Researcher: The site on this bacterial 1-acyl-sn-glycerol-3-phosphate acyltransferase mixes charged side chains, hydrophobic ones and exposed backbone. How can a nanobody cover it without leaving polar groups unpartnered?

The target is: MSSFLYLCARFLGKILFKTLFRLEVKGKENLADIGRICIISSNHESYLDPLILGLIFPRRLRYFSKKEMFSIPVLSFLIRQFGAIPIDRDESSSITMRQGVRVIRDGDWLVIFPEGTRSKTRELLAPKEGLGFLHYKTGAPIIPVYISGAGRALPVGAKFIRFTKIKVFIGEKISIGGKDYKYTAEKVMEAIKGLKER

The starting nanobody, numbered sequentially rather than by an antibody scheme, is: QVQLVESGGGSVQAGGSLRLSCAASGYNISKYNLAWFRQAPGKGDERVAVINIKKGTTNYADSVKGRFTISQDNAKNTVYLQMNSLKPEDTALYYCASYTETGDYPPYTNWGQGTQVTVSS

Modeller: All structures and outcomes here are computed, and none is measured. At the start, binder framework residues F37, Q39, D45, R47, Y95 and W111 meet the target's loop from A32 to I37, with CDR3 alongside.

Researcher: The first trial is Y99W+Y105F in CDR3. Y99 has no steady contact, while Y105 rests against target K28 and L31. True or false: this outperforms the start?

Modeller: False, a tie is predicted. The variant has no reliable pose, so its contacts can't explain why.

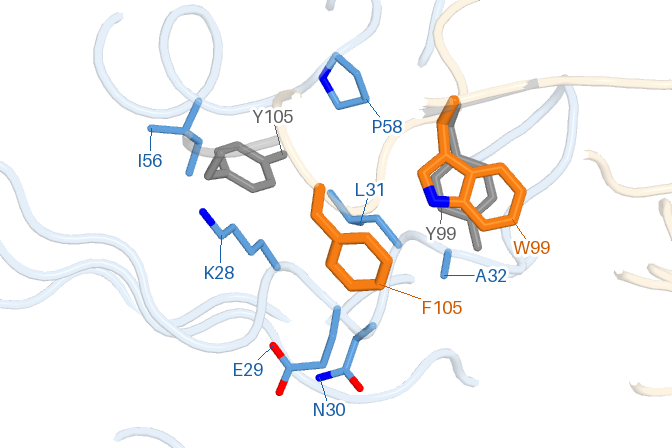
Y99W+Y105F overlaid on the earlier pose near target K28 and L31, with old side chains gray, new ones orange and target residues blue. In every panel, a dashed line is a polar contact in that particular model; the text goes by what most predictions agree on, which may be fewer bonds.

Researcher: Would ordering D104H+Y105R give me a better binder? Of these CDR3 residues, only Y105 steadily touches the target.

Modeller: No, a predicted equivalent. H104 stays free, R105 lies against target E29, and binder R47 gains a salt bridge to target D33. Binder F37 loses contact with target D33 and I34, perhaps offsetting that.

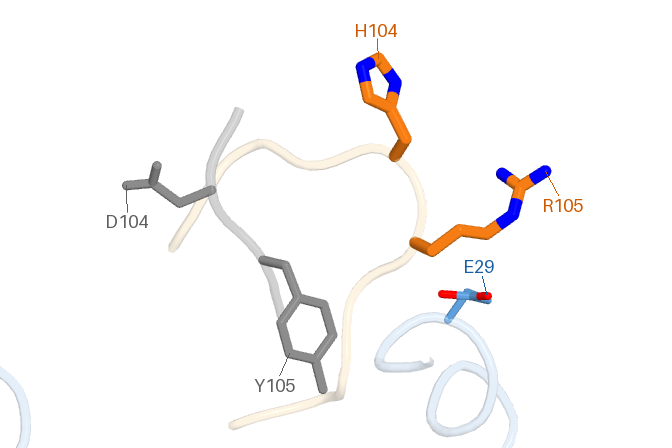
D104H+Y105R, with target E29.

Researcher: What would you anticipate from N52Y, at a CDR2 position with no steady contact?

Modeller: Essentially no change in predicted binding. Tyrosine finds no partner either, probably being too far away. The starting design stays.

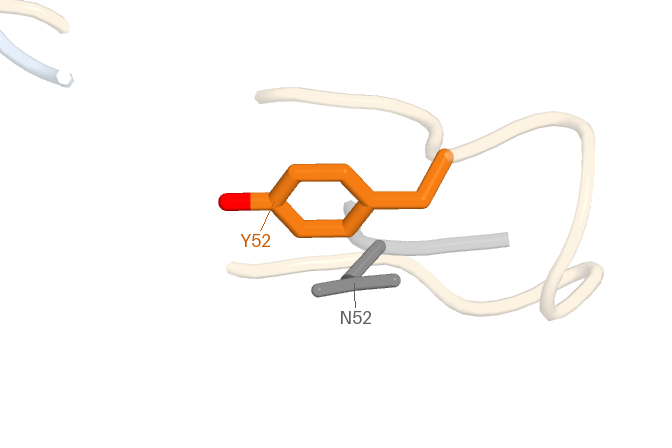
N52Y, with no target residue close enough to draw.

Researcher: Y105L+P106D replaces the tyrosine on target K28 and L31 and the CDR3 proline on target P58. Up, down or flat?

Modeller: Down, in the prediction, with no dependable pose. A charge near hydrophobic residues may be costly, but the two changes can't be separated.

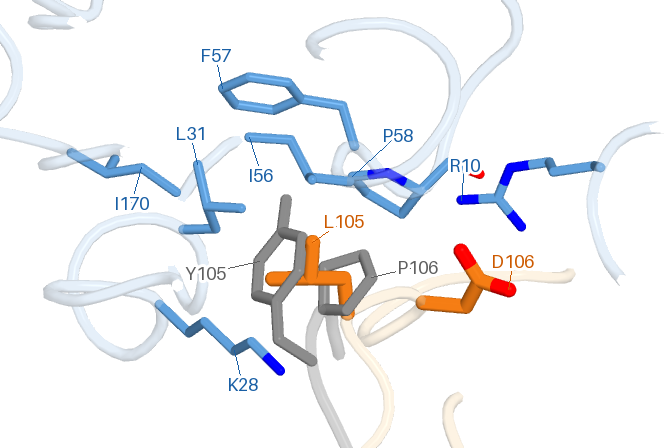
Y105L+P106D, near target K28, L31 and P58.

Researcher: In CDR3, P106 touches target P58, and P107 only grazes target L31. True or false: P106I+P107I outperforms the start?

Modeller: True, as modelled, and it becomes the best design so far. The pose shifts, and I107 nestles against target L31 and P58. I106 forms a backbone-to-backbone hydrogen bond with target D33, binder R47 a salt bridge with that same residue, and binder Y105 reaches target E29. Isoleucine plausibly suits the hydrophobic patch, and replacing proline frees the backbone, though neither change gets sole credit.

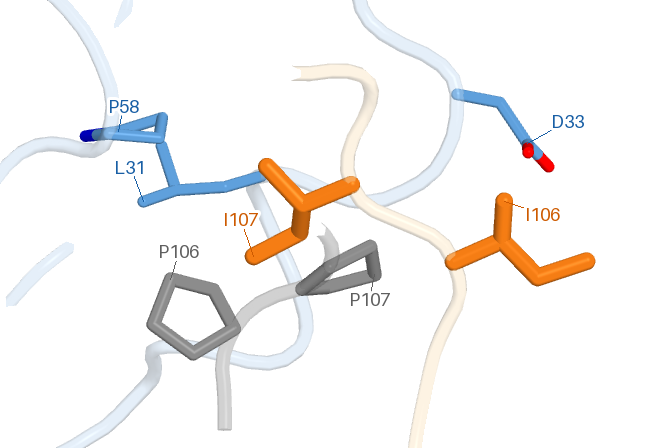
P106I+P107I, with target L31, D33 and P58.

Researcher: Would ordering D104E+T109V improve on that? Neither CDR3 residue has a steady contact.

Modeller: No, it is predicted to bind worse. Neither replacement engages the target, and binder I107 loses target L31. That suggests an indirect effect on the loop's shape.

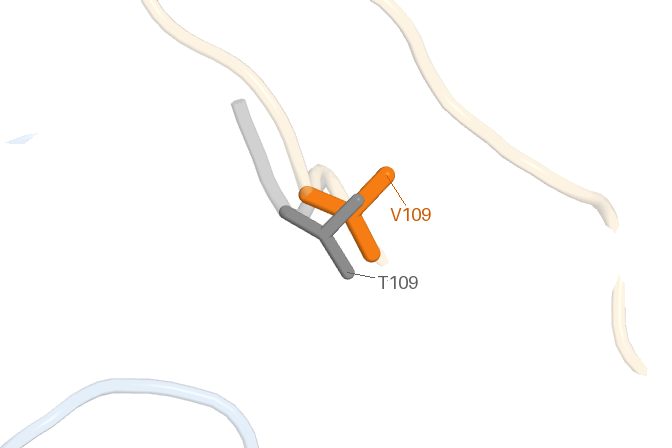
T109V, with no target residue close enough to draw.

Researcher: What about Y105W+T109V? Y105 now sits against target K28 and E29, and T109 is free.

Modeller: A large predicted decline. No trustworthy pose emerges, so the contacts offer no explanation.

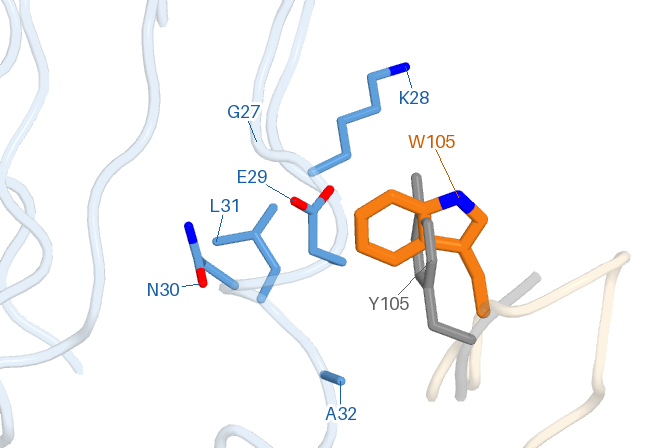
Y105W overlaid on the earlier pose, near target K28, E29 and L31.

Researcher: Y108 in CDR3 leans on target D33. Up, down or flat after Y108F?

Modeller: Up, by prediction, so it joins both isoleucines in the best design so far. F108 keeps that contact, while binder W111 gains a hydrogen bond to the backbone of target G35 and packs against target W109. The hydroxyl seems dispensable, and removing it may let the neighbouring framework settle closer.

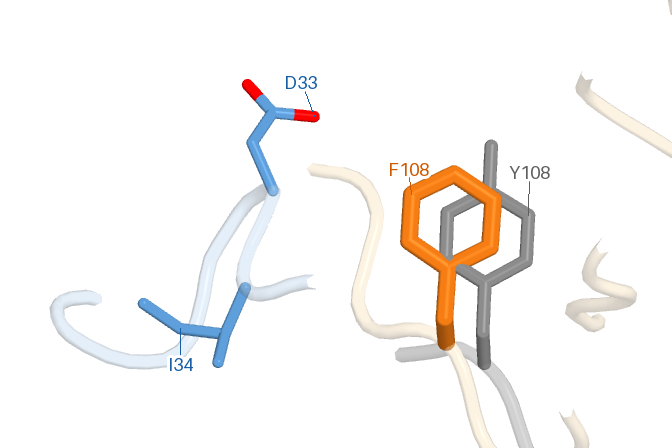
Y108F, with target D33 and I34.

Researcher: Y105 now contacts target E29. True or false: Y105W alone outperforms the best design so far?

Modeller: False, it is predicted to fall far behind. The pose shifts, with W105 against target K28, L31, I56, F57 and P58. Target D33 loses both its salt bridge to binder R47 and its backbone bond to binder I106. The large ring apparently gains hydrophobic contact at the expense of polar anchors.

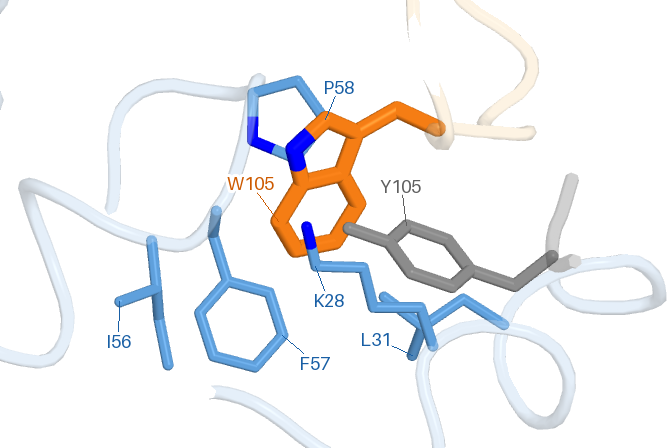
Y105W, with target K28, L31, I56, F57 and P58.

Researcher: Would ordering Y105W+I106Y give me a better binder? Y105 touches target E29, and I106 makes the backbone bond to target D33.

Modeller: No, a worse one, as computed. W105 lies on target K28, I56 and P58, and Y106 touches target A32 without that backbone bond. Binder F108 leaves target D33, and binder W111 loses target W109 and its bond to target G35. Two bulky rings may keep the loop from seating.

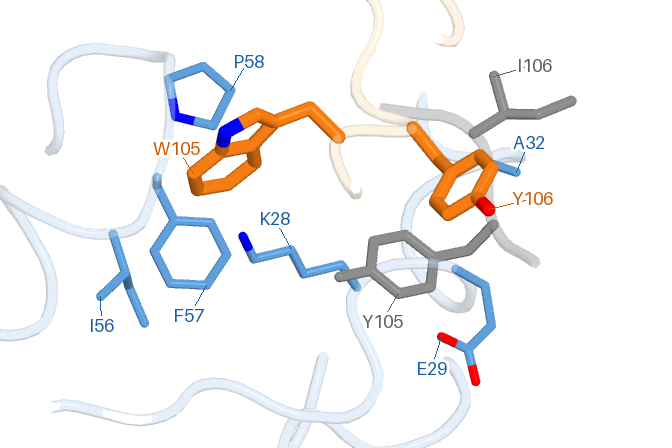
Y105W+I106Y, with target K28, A32, I56 and P58.

Researcher: What would you anticipate from Y105T+I106P, replacing those same residues at target E29 and D33?

Modeller: A predicted improvement, making this the best design so far. T105 still touches target E29. P106 packs against target A32 and retains the backbone bond to target D33, which proline can accept through its carbonyl. Binder Q113 loses a hydrogen bond to target R36. A compact residue beside a rigid one may steady the loop, though their shares are unknown.

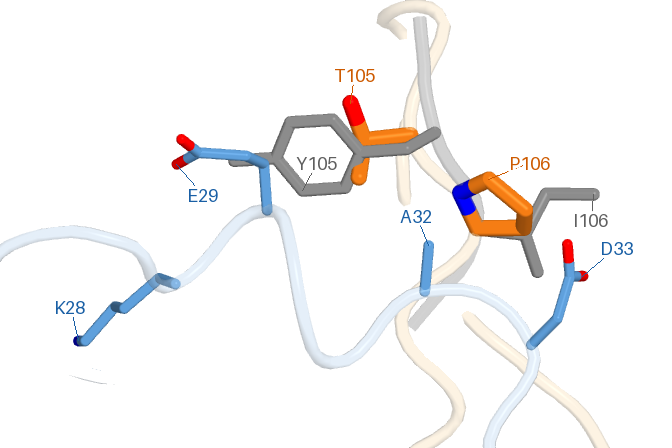
Y105T+I106P, with target E29, A32 and D33.

Researcher: Up, down or flat for N28S+T105W? Binder N28, in CDR1, has no steady contact, and T105 touches target E29.

Modeller: Sharply down, in the prediction. S28 stays free. The pose shifts as W105 spreads across target V25, K28, L31, I56, F57, P58 and I170, hydrogen bonding to the backbone of I56. Binder P106 and F108 both lose their hold on target D33, which probably outweighs the added packing.

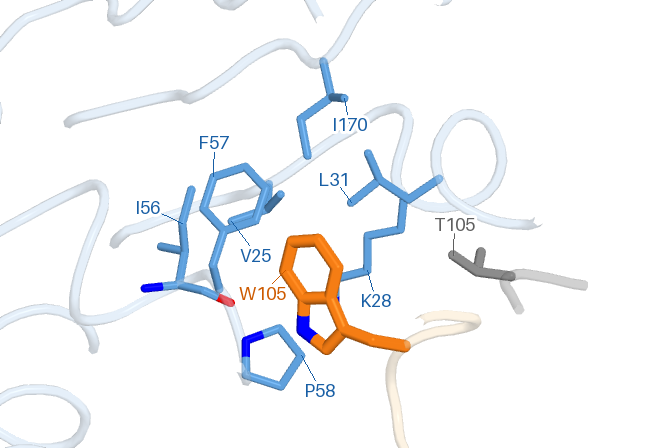
T105W, with target V25, L31, I56, F57 and I170.

Researcher: True or false: T57S+T105W outperforms the best design so far? T57, in CDR2, has no steady contact, and T105 meets target E29.

Modeller: False, it is expected to bind far worse. S57 finds no partner, and W105 takes the same patch in a shifted pose. Target D33 loses the salt bridge, the backbone bond and contact with binder F108, again suggesting a poor trade.

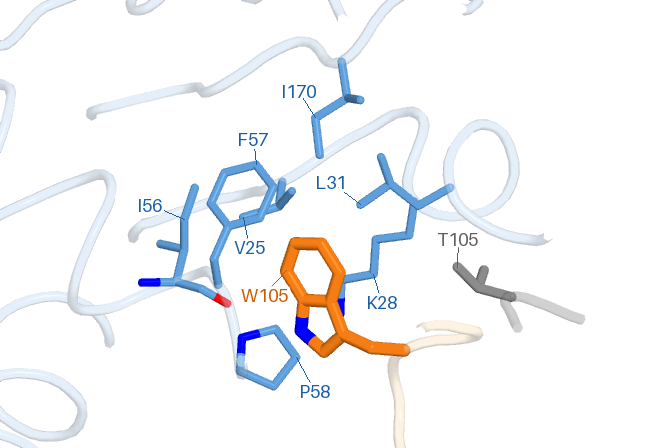
T105W, with target K28, L31, I56 and P58.

Researcher: Would ordering K31N+T105W give me a better binder? Binder K31, in CDR1, lacks a steady contact, while T105 is on target E29.

Modeller: No, a much worse one is predicted. N31 stays unengaged, W105 covers that patch, and both polar links to target D33 go. The shared tryptophan is the likely cause.

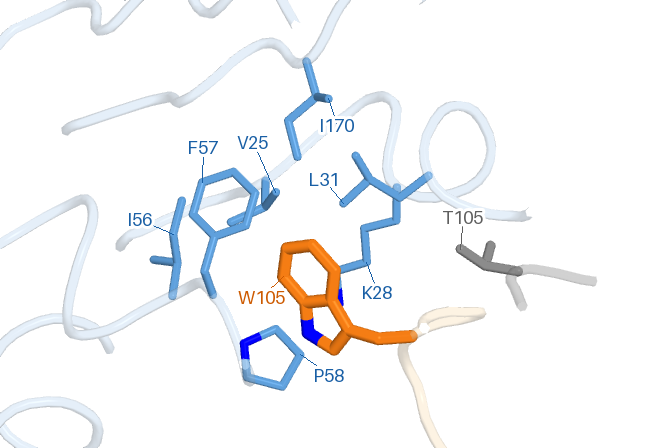
T105W, with target L31, I56, F57 and P58.

Researcher: What would you anticipate from T105W+T109V? T105 touches target E29, and T109 just brushes target P58.

Modeller: A large predicted decline. There is no reliable pose to interpret, though every variant with W105 loses ground.

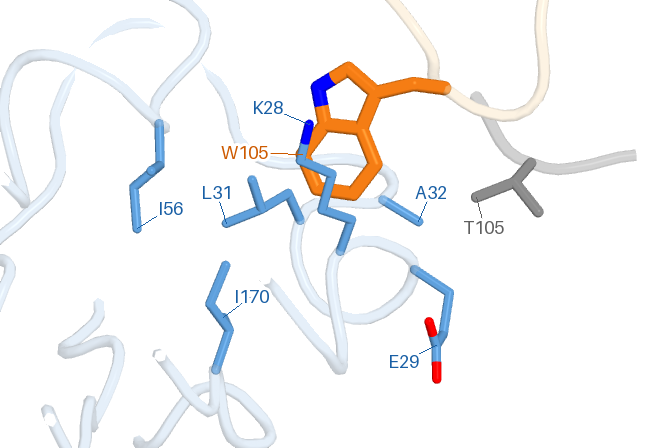
T105W overlaid on the earlier pose, near target K28, E29 and L31.

Researcher: Which design comes out best overall?

Modeller: The one carrying Y105T+P107I+Y108F relative to the start, with proline restored at 106. Its predicted binding is far better than the start's, with moderate confidence in the interface.

Its sequence is: QVQLVESGGGSVQAGGSLRLSCAASGYNISKYNLAWFRQAPGKGDERVAVINIKKGTTNYADSVKGRFTISQDNAKNTVYLQMNSLKPEDTALYYCASYTETGDTPIFTNWGQGTQVTVSS

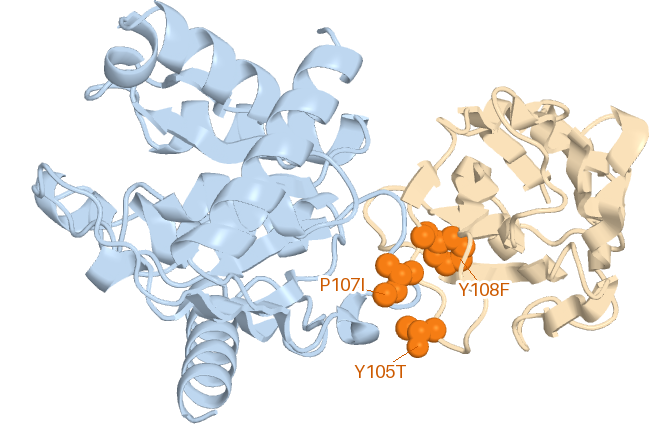
The final complex, with the target pale blue, the binder pale orange and side chains that differ from the start as orange spheres.

Researcher: So what does this target want from a binder?

Modeller: The predictions favor a firm hold on the target's loop around D33. Binder R47 supplies a positive charge for that aspartate, with F37 and F108 packing against it. Binder D45, Y95 and W111 hydrogen bond to the target backbone from I34 to I37, and W111 also meets target W109.

In CDR3, they favor compact threonine at 105 beside target E29, proline at 106 keeping the backbone bond to target D33, hydrophobic isoleucine at 107 on target L31, and phenylalanine over tyrosine at 108. The CDR1 and CDR2 changes tried add no contacts of their own. Above all, the predictions argue against tryptophan at 105, whose wider hydrophobic contact tends to come with a looser grip on target D33.